# Reshaping a nanobody against a hymenopteran glutathione peroxidase

The starting design was a 119-residue nanobody lying across a surface made mostly of loops on its target, a glutathione peroxidase from Hymenoptera.

Target sequence: MQKLIFLTVLFFCGVIGENCEDNNKKEECALAPLDQDKNWKSASTIYDFHAKDIHGNDVSLNKYRGHVCIIVNVASNCGLTDTNYRELVQLYEKYNEKEGLRILAFPSNEFGGQEPGTSVEILEFVKKYNVTFDLFEKINVNGDNAHPLWKWLKTQANGFITDDIKWNFSKFIINKEGKVVSRFAPTVDPLQMESELKKYF

Starting nanobody: QVQLQESGGGLVQPGGSLRLSCAASGFTSLIVLMYWVRQAPEKGLEWVSTININGGSTYYKDSVKGRFTVSRDNAKNTLYLQMNSLKPEDAAQYYCATEVPGPGGREYRGQGTQVTVSS

Computed backbone of the complex, before any changes:
């Protein structure tokens, strides 16, 4: 009795998922997260990407749909570190519950070797700032080995002499539709971004 | 009044060396990062290297690692790019650049200095 009903339900869910994989004209059928190494140039939003969090779990960025996000590359041993972590935490505490702000922090060791630590060491380091926003696994942000999300982010902003990430603590504001709306250089402190951030809540 | 003045370009044979200088004025209390960028004929601007002025930490484009060295003399407010083992593909107008802190992050660059590599 219930076996035939379950098979019918599983058939609809399974067939829809598999058919969407081959004939995608809708975003729900896109395989962009699975093909991001080859197809990152075709992405429309951050929701087309996935990345490993700092615990090693593969996370689809679709989970951030409907939230204003800050995406930032971070390091523990930089002269900019203390101010950036303190002020990112202040923005998060102010806007996370009321406005749904999310902060996605990506460690990178590219700039002066200033993030040499393991995920465990990075998690221990950020405890002094009471970080509760999202940390990701350490990645590259420039060059052929850059994470596909960061290759795409660099193409989405204007006003810089070159698109390359220049140092630790480059910041991107992402609107509720997953689009890049602003990019800020490393020397712009997080609280200096607040007036721009508020435009998108 | 942010001012950046590059110098030290010239003609060099492949395998040769040049040292570029960038004199900076009008913003030393605000400078944290300085860069070298270059533009070859018919190409866009290409980032070459970054230096954190206070700590002396550096970062290089892969194609110049081991050949180029960025350094600074804080007493003279001067940035240097030592270019060794120069290749024809390094021929370009070289600019130093920096950011001035503030909303929107404004970048400044100088007028550039020409590096020509030819046999």
């Amino acid at each position: 009795m219930q076996k035939l009903i379950f098979l019918t339900v599983l058939f609809f869910c399974g067939v829809i998922g598999e058919n969407c994989e081959d004939n995608n004209k809708k975003e729900e059928c896109a395989l962009a997260p699975l093909d991001q190494d080859k197809n990152w140039k075709s992405a429309s939003t951050i929701y087309d990407f996935h990345a490993k969090d700092i615990h090693g779990n593969d996370v689809s960025l679709n989970k951030y749909r409907g939230h204003v996000c800050i995406i930032v590359n971070v390091a523990s041993n930089c002269g900019l570190t203390d101010t950036n972590y303190r002020e990112l935490v202040q923005l998060y505490e102010k806007y996370n519950e009321k406005e749904g702000l999310r902060i996605l922090a990506f460690p990178s060791n590219e700039f002066g070797g200033q993030e040499p630590g393991t995920s465990v060491e990075i998690l221990e380091f950020v405890k002094k700032y009471n970080v509760t926003f999202d940390l990701f696994e350490k990645i590259n942000v420039n060059g052929d080995n850059a994470h596909p999300l960061w290759k795409w982010l660099k193409t989405q902003a204007n006003g810089f002499i070159t698109d390359d990430i220049k140092w630790n603590f480059s910041k991107f504001i992402i609107n509720k539709e997953g689009k890049v709306v602003s990019r800020f250089a490393p020397t712009v402190d997080p609280l200096q971004m607040e007036s721009e951030l508020k435009k998108y809540f | 009044q942010v001012q950046l003045q590059e110098s030290g370009g010239g003609l060099v044979q492949p395998g040769g060396s040049l040292r570029l200088s960038c004199a900076a004025s009008g913003f030393t209390s605000l400078i944290v990062l300085m860069y070298w960028v270059r533009q070859a004929p018919e190409k866009g601007l290409e980032w070459v290297s970054t230096i954190n002025i206070n700590g002396g930490s550096t970062y290089y484009k892969d194609s110049v690692k081991g050949r180029f060295t960025v350094s600074r003399d804080n007493a003279k407010n001067t940035l240097y790019l030592q270019m060794n083992s120069l290749k024809p593909e390094d021929a370009a107008q070289y600019y130093c650049a920096t950011e001035v802190p503030g909303p929107g992050g404004r970048e400044y660059r100088g007028q550039g200095t020409q590096v020509t590599v030819s046999s």

Numbering runs sequentially along each chain, not by an antibody scheme. Every structure and every effect on binding here was computed, not measured.

The binder's Leu33, Thr50, Asn52, Ser57 and Tyr59 gathered around target Trp167, while its Tyr35 lay against target Lys166. Binder Val32, Glu99 and Pro101 met target Thr187. Framework residues and Glu107 of CDR3 covered the target loop from Phe160 to Thr162. Each variant was compared with its parent, the best design up to that point.

## Variant 1

This variant put valine in place of Thr58, phenylalanine in place of Glu99 and tyrosine in place of Pro101. On the target, Thr58 had grazed Gly112 and Trp167, Glu99 had touched Ala185 and hydrogen-bonded to Thr187, and Pro101 had rested on Thr187. With these changes applied, predicted binding went down.

Phe99 reached target Phe160 and Lys166, and Tyr101 hydrogen-bonded to target Asp189, but binder Glu107 lost its hold on target Ile161. The new rings may have gained contacts at a neighbour's expense.

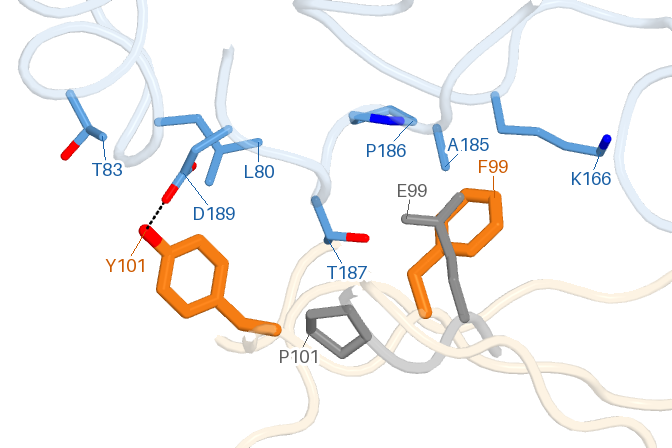
Phenylalanine in place of Glu99 and tyrosine in place of Pro101, old side chains gray and new ones orange, with target residues including Lys166, Thr187 and Asp189 in blue. Throughout, dashed lines are the polar contacts of just the one model drawn; the text follows the consensus of the predictions, so the two can differ.

## Variant 2

Leucine went in place of Val32, isoleucine in place of Ala97 and phenylalanine in place of Glu99. Val32 and Glu99 had shared target Thr187, and Ala97 had brushed target Ile161. Predicted affinity, with the parent as reference, decreased sharply.

The binder could not be placed reliably. Phe99 had now appeared in two setbacks, though never alone.

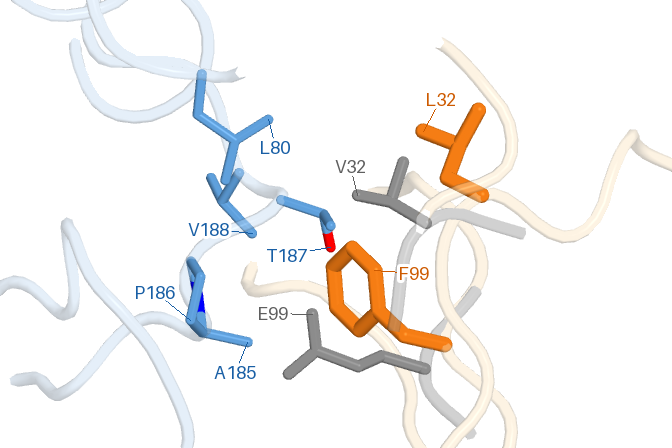
Phenylalanine in place of Glu99 and leucine in place of Val32, near target Leu80, Pro186 and Thr187.

## Variant 3

The changes were phenylalanine in place of Thr58, at the fringe of target Gly112 and Trp167, and valine in place of Glu107, which had contacted target Phe160 and Ile161. This one, in short, was predicted to bind worse.

Phe58 stayed peripheral, and Val107 kept only target Phe160. Valine is short and cannot make glutamate's hydrogen bond to the target backbone, which plausibly contributed.

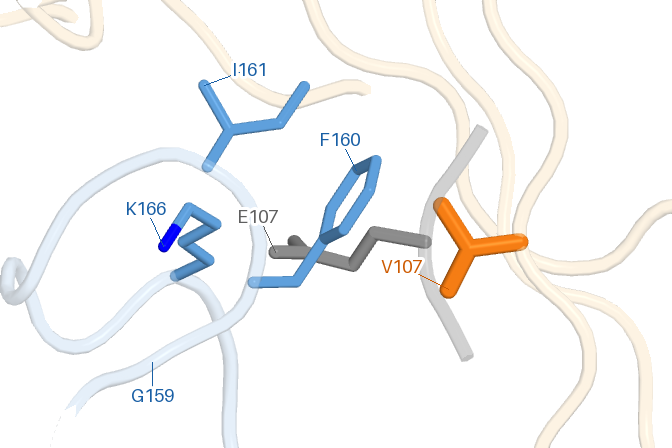
Valine in place of Glu107, beside target Phe160, Ile161 and Lys166.

## Variant 4

Here glutamine stood in place of Tyr35 and tyrosine in place of Glu107. The old residues had leaned on target Lys166 and on target Phe160 and Ile161, respectively. The effect on computed binding was severely detrimental.

No dependable arrangement emerged. Both changes faced the same target loop, so either might have unsettled it.

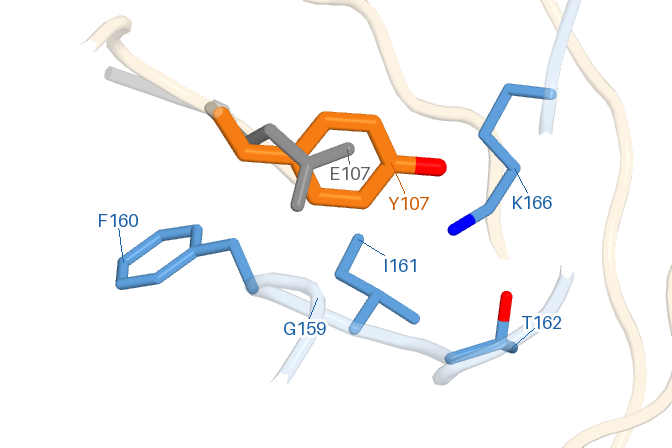
Tyrosine in place of Glu107, with target Phe160, Ile161, Thr162 and Lys166.

## Variant 5

Alanine in place of Tyr35 came with serine in place of Gly102 and proline in place of Gly104. The tyrosine had supported target Lys166, while the glycines had skimmed target Val188 and Phe184. Once these changes were made, predicted binding fell steeply.

The complex was too uncertain to interpret. Removing the ring and stiffening CDR3 were both possible causes.

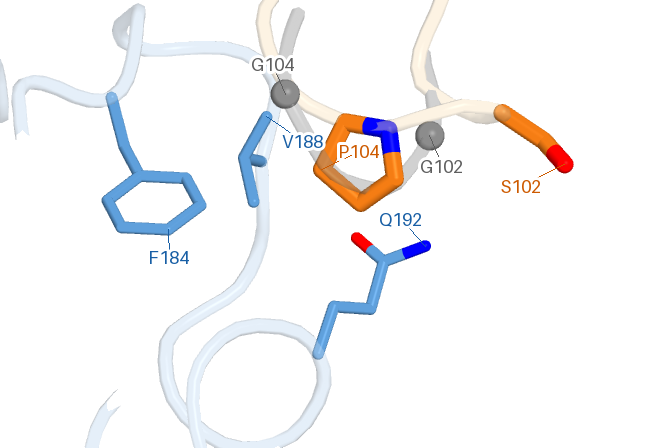
Proline in place of Gly104 and serine in place of Gly102, near target Phe184, Val188 and Gln192.

## Variant 6

This variant paired leucine in place of Val32, a neighbour of target Thr187, with threonine in place of Tyr35, the partner of target Lys166. Relative to the parent, modelled affinity dropped greatly.

Again there was no trustworthy placement. Three smaller replacements for Tyr35 had now fared badly, always alongside other changes, suggesting that the target lysine's long hydrocarbon stem favored a broad ring.

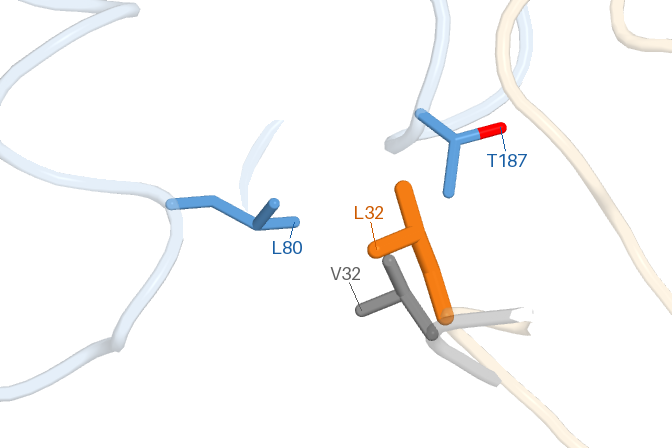
Leucine in place of Val32, laid onto the parent's pose beside target Leu80 and Thr187.

## Variant 7

Threonine went in place of Asn52, arginine in place of Ser57 and leucine in place of Gly105. Asn52 and Ser57 had flanked target Trp167, the serine also hydrogen-bonding to target Gln114, and Gly105 had just reached target Val188. The upshot was a variant expected to bind far worse.

Its position on the target was unresolved. A long arginine may have crowded the tryptophan, but no contacts were available to confirm that.

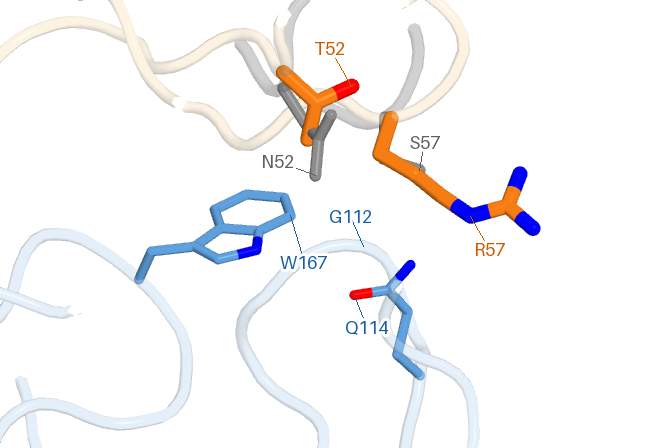
Arginine in place of Ser57 and threonine in place of Asn52, near target Gly112, Gln114 and Trp167.

## Variant 8

Phenylalanine was put in place of both Leu33 and Tyr59. On the target, Leu33 had touched Trp167 and Pro186, while Tyr59 had lain against Phe111 and Trp167 and hydrogen-bonded to Glu110 and Asn142. The predicted effect on binding was strongly unfavorable.

No convincing complex formed. Phenylalanine lacks tyrosine's hydrogen-bonding hydroxyl, a likely cost, although added bulk at binder position 33 could also have mattered.

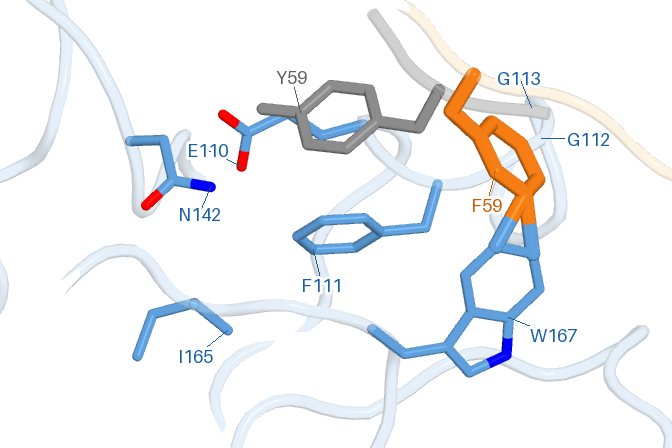
Phenylalanine in place of Tyr59, among target Glu110, Phe111, Asn142 and Trp167.

## Variant 9

Tyrosine went in place of both Val32, which had sat on target Thr187, and Gly104, which had scarcely met target Phe184. With this pair applied, predicted binding went up greatly, and the variant became the parent.

Tyr32 spanned target Leu80 and Thr187. Tyr104 lay on target Phe184, hydrogen-bonded to Glu196 and paired backbones with Ala185. Binder Glu107 also gained a salt bridge to target Lys166. The rings probably covered unused surface, though their contributions could not be separated.

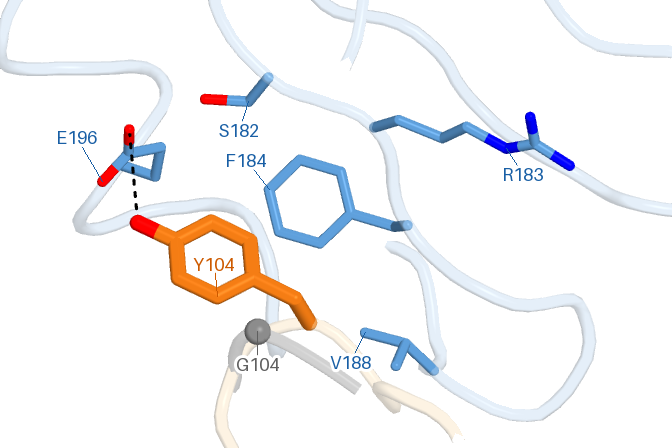
Tyrosine in place of Gly104, with target Phe184, Val188 and Glu196.

## Variant 10

CDR3 received serine in place of Pro103, arginine in place of Tyr104 and lysine in place of Arg106. On the target, Pro103 had grazed Phe184 and Val188, Tyr104 had engaged Phe184, Ala185 and Glu196, and Arg106 had covered Gly159 and Phe160. Against the new parent, predicted affinity decreased sharply.

Arg104 kept target Phe184 and formed a salt bridge with Glu196, but lost the backbone pairing. Ser103 and Lys106 touched little. An added charge pair apparently could not offset thinner contact along the loop.

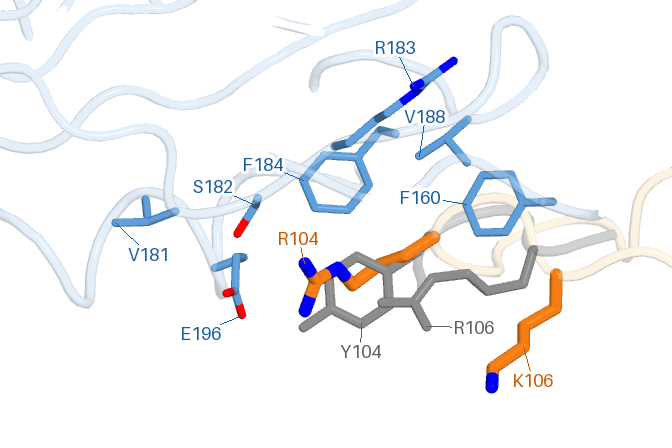
Arginine in place of Tyr104 and lysine in place of Arg106, near target Phe160, Phe184 and Glu196.

## Variant 11

This variant carried aspartate in place of Asn54, leucine in place of Glu99 and lysine in place of Pro101. In the parent only Glu99 had made steady contact, touching target Ala185 and hydrogen-bonding to Thr187. As it turned out, the variant was predicted to bind better, and all three changes were kept.

Leu99 lay along target Ala185, Pro186 and Thr187, Lys101 formed a salt bridge with target Asp189, and Asp54 brushed target Gln114. Binder Val100 gained a backbone hydrogen bond to target Thr187, perhaps replacing the glutamate's while leucine suited the largely nonpolar patch.

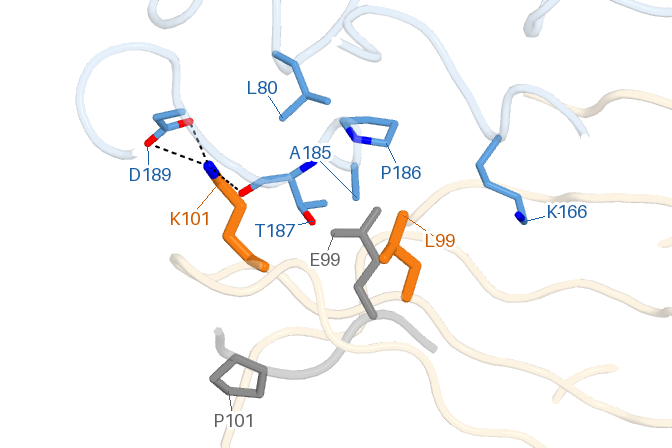
Leucine in place of Glu99 and lysine in place of Pro101, with target Leu80, Pro186, Thr187 and Asp189.

## Variant 12

Serine went in place of Leu33, methionine in place of Tyr59 and phenylalanine in place of Lys101. Their target partners had been Lys166 and Trp167 for the leucine, Glu110, Phe111 and Asn142 for the tyrosine, and Leu80, Thr187 and Asp189 for the lysine. The effect on modelled binding was very damaging.

The binder found no reliable seat, perhaps because three separate footholds were altered together.

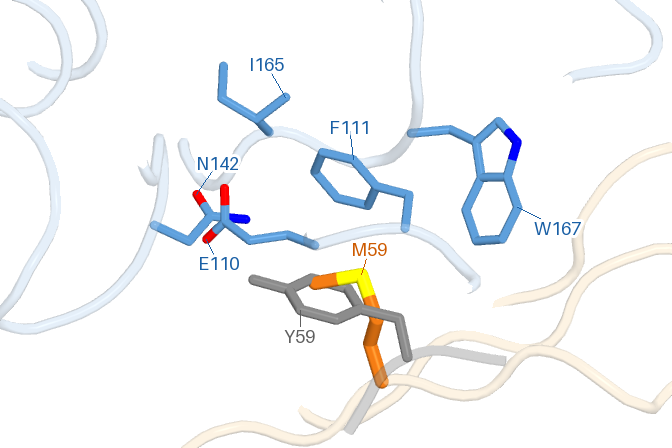
Methionine in place of Tyr59, near target Glu110, Phe111, Asn142 and Trp167.

## Variant 13

The changes were serine in place of Leu30 and aspartate in place of both Gly55 and Pro103. Only the proline had held a steady contact, with target Gln192. When these were applied, predicted binding went up, making this the parent.

Asp55 hydrogen-bonded to target Gln114, whereas Ser30 and Asp103 had no lasting partners. Binder Tyr32, Leu99 and Tyr104 gained target Trp167, Lys166 and Val188, respectively, though Leu99 left Ala185 and Pro186. The new bond or this resettling could have explained the gain.

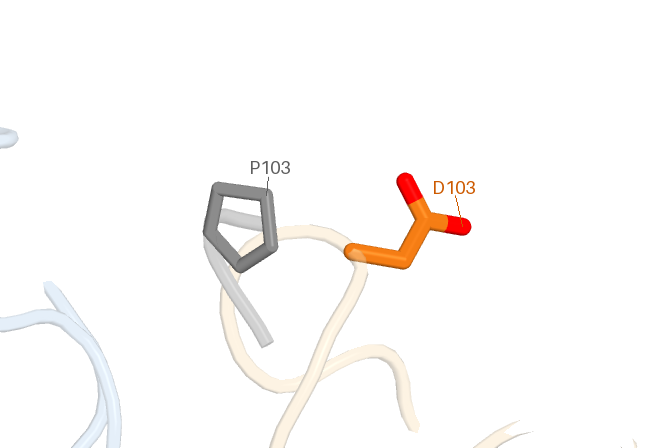
Aspartate in place of Pro103, with the old binder laid onto the new pose and no target residue near enough to draw.

## Variant 14

Phenylalanine stood in place of Ser29, threonine in place of Val100 and arginine in place of Lys101. Ser29 had lacked a steady partner, Val100 had bonded through its backbone to target Thr187, and Lys101 by now only grazed that threonine. Computed affinity fell far below the parent's.

Thr100 preserved the bond, Arg101 made a backbone hydrogen bond to target Gln192, and Phe29 stayed unengaged. However, binder Tyr32 lost target Leu80, Trp167 and Thr187, so the damage may have been indirect.

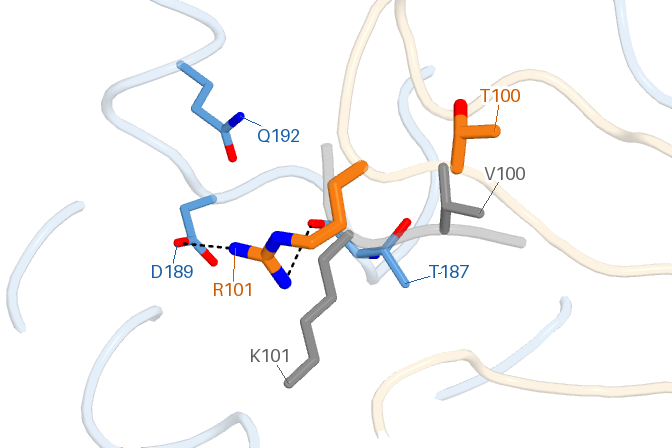
Arginine in place of Lys101 and threonine in place of Val100, with the old binder laid onto the new pose near target Thr187, Asp189 and Gln192.

## Variant 15

Histidine went in place of Tyr59, glutamate in place of Tyr104 and glycine in place of Glu107. On the target, Tyr59 had joined Glu110, Phe111, Asn142 and Trp167, Tyr104 had rested on Val188, and Glu107 had held Phe160 and Lys166. Put simply, this variant was expected to bind much worse.

His59 retained only target Phe111, Glu104 had no stable contact, and Gly107 could form no salt bridge. Losses at all three positions probably added up.

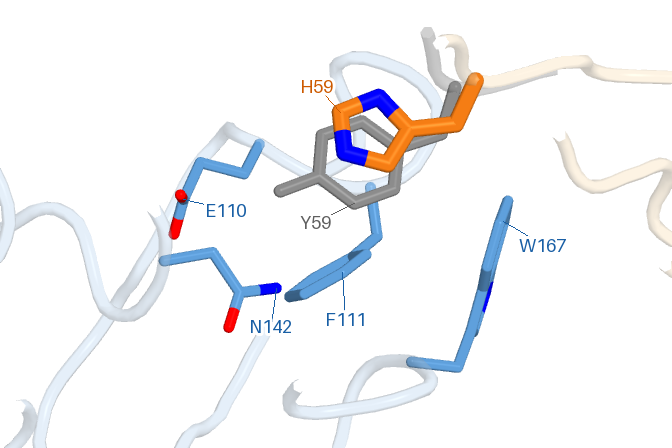
Histidine in place of Tyr59, with target Glu110, Phe111, Asn142 and Trp167.

## Variant 16

This variant put arginine in place of Thr50, isoleucine in place of Asn52 and threonine in place of Leu99. The first two had bordered target Trp167, and Leu99 had bridged target Lys166 and Thr187. The predicted effect on binding was heavily detrimental.

Arg50 made a salt bridge to target Asp164, and Thr99 kept only target Thr187. Ile52 still met target Trp167, but binder positions 33, 50 and 57 no longer did. Opening the tryptophan's enclosure likely outweighed the new charge pair.

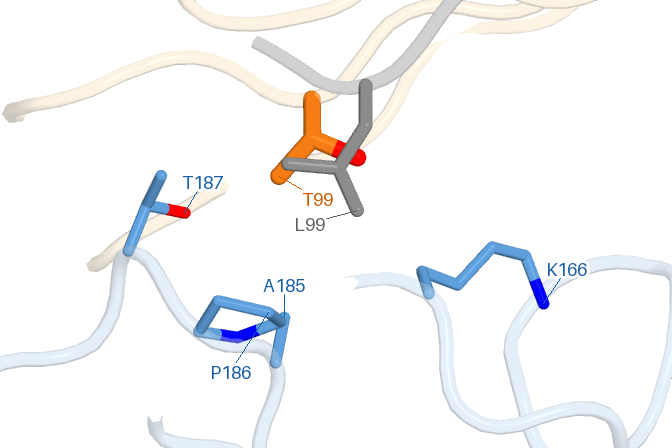
Threonine in place of Leu99, beside target Lys166, Ala185, Pro186 and Thr187.

## Variant 17

Histidine in place of Tyr35 came with tryptophan in place of Tyr59 and isoleucine in place of Val100. Tyr35 had touched target Lys166, Tyr59 had hydrogen-bonded to target Glu110 and Asn142 beside Trp167, and Val100 had bonded to target Thr187. With these applied, predicted binding went down steeply.

His35 and Ile100 kept their predecessors' contacts. Trp59 touched target Phe111 and Asn142 but lost the hydrogen bonds and Trp167, suggesting that an aromatic ring alone was not enough there.

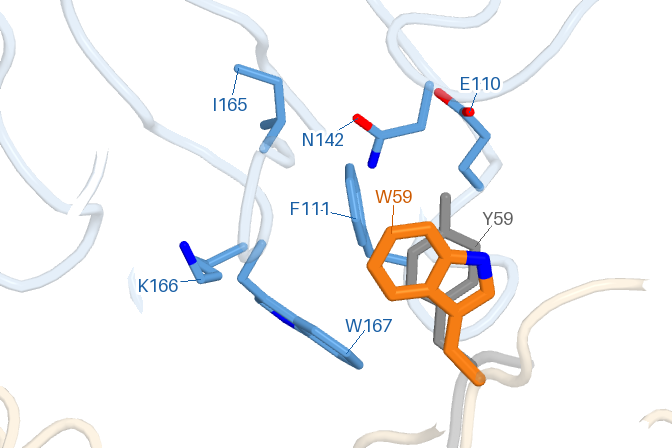
Tryptophan in place of Tyr59, among target Glu110, Phe111, Asn142 and Trp167.

## What the target wanted

The best design was variant 13, which also carried the changes of variants 9 and 11. Its interface was confidently modelled, and it was predicted to bind far better than the start.

Final nanobody: QVQLQESGGGLVQPGGSLRLSCAASGFTSSIYLMYWVRQAPEKGLEWVSTINIDDGSTYYKDSVKGRFTVSRDNAKNTLYLQMNSLKPEDAAQYYCATLVKGDYGREYRGQGTQVTVSS

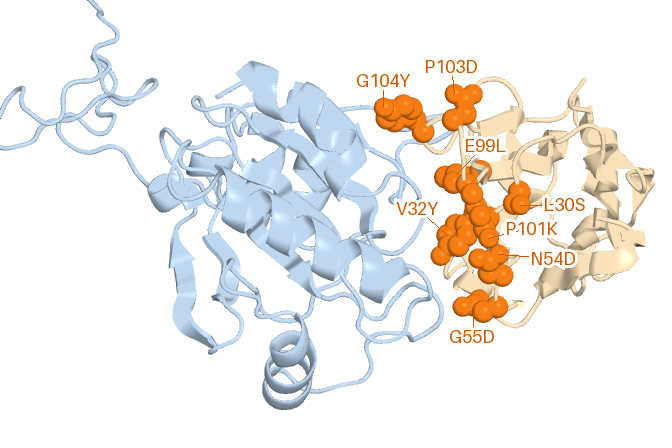
The whole final complex, target pale blue and binder pale orange, with side chains that differ from the start as orange spheres.

The predictions favored enclosing target Trp167 with the binder's compact Leu33, Thr50, Asn52 and Ser57, together with Tyr59, whose hydroxyl could reach target Glu110 and Asn142. Target Lys166 was best served by packing from binder Tyr35 and Leu99 and an opposing charge from Glu107. Framework Val37, Leu45 and Arg109 covered target Ile161.

Toward the edges, they favored tyrosines at binder positions 32 and 104, against target Leu80, Thr187 and Val188, along with hydrogen bonds from the Val100 backbone to target Thr187 and from Asp55 to target Gln114.

They disfavored variants that replaced binder Leu33, Tyr35, Tyr59 or Glu107, put phenylalanine at position 99, or brought arginine beside target Trp167. New salt bridges did not rescue variants that lost packing elsewhere. Because changes always came in groups, each preference at a single position remained an inference.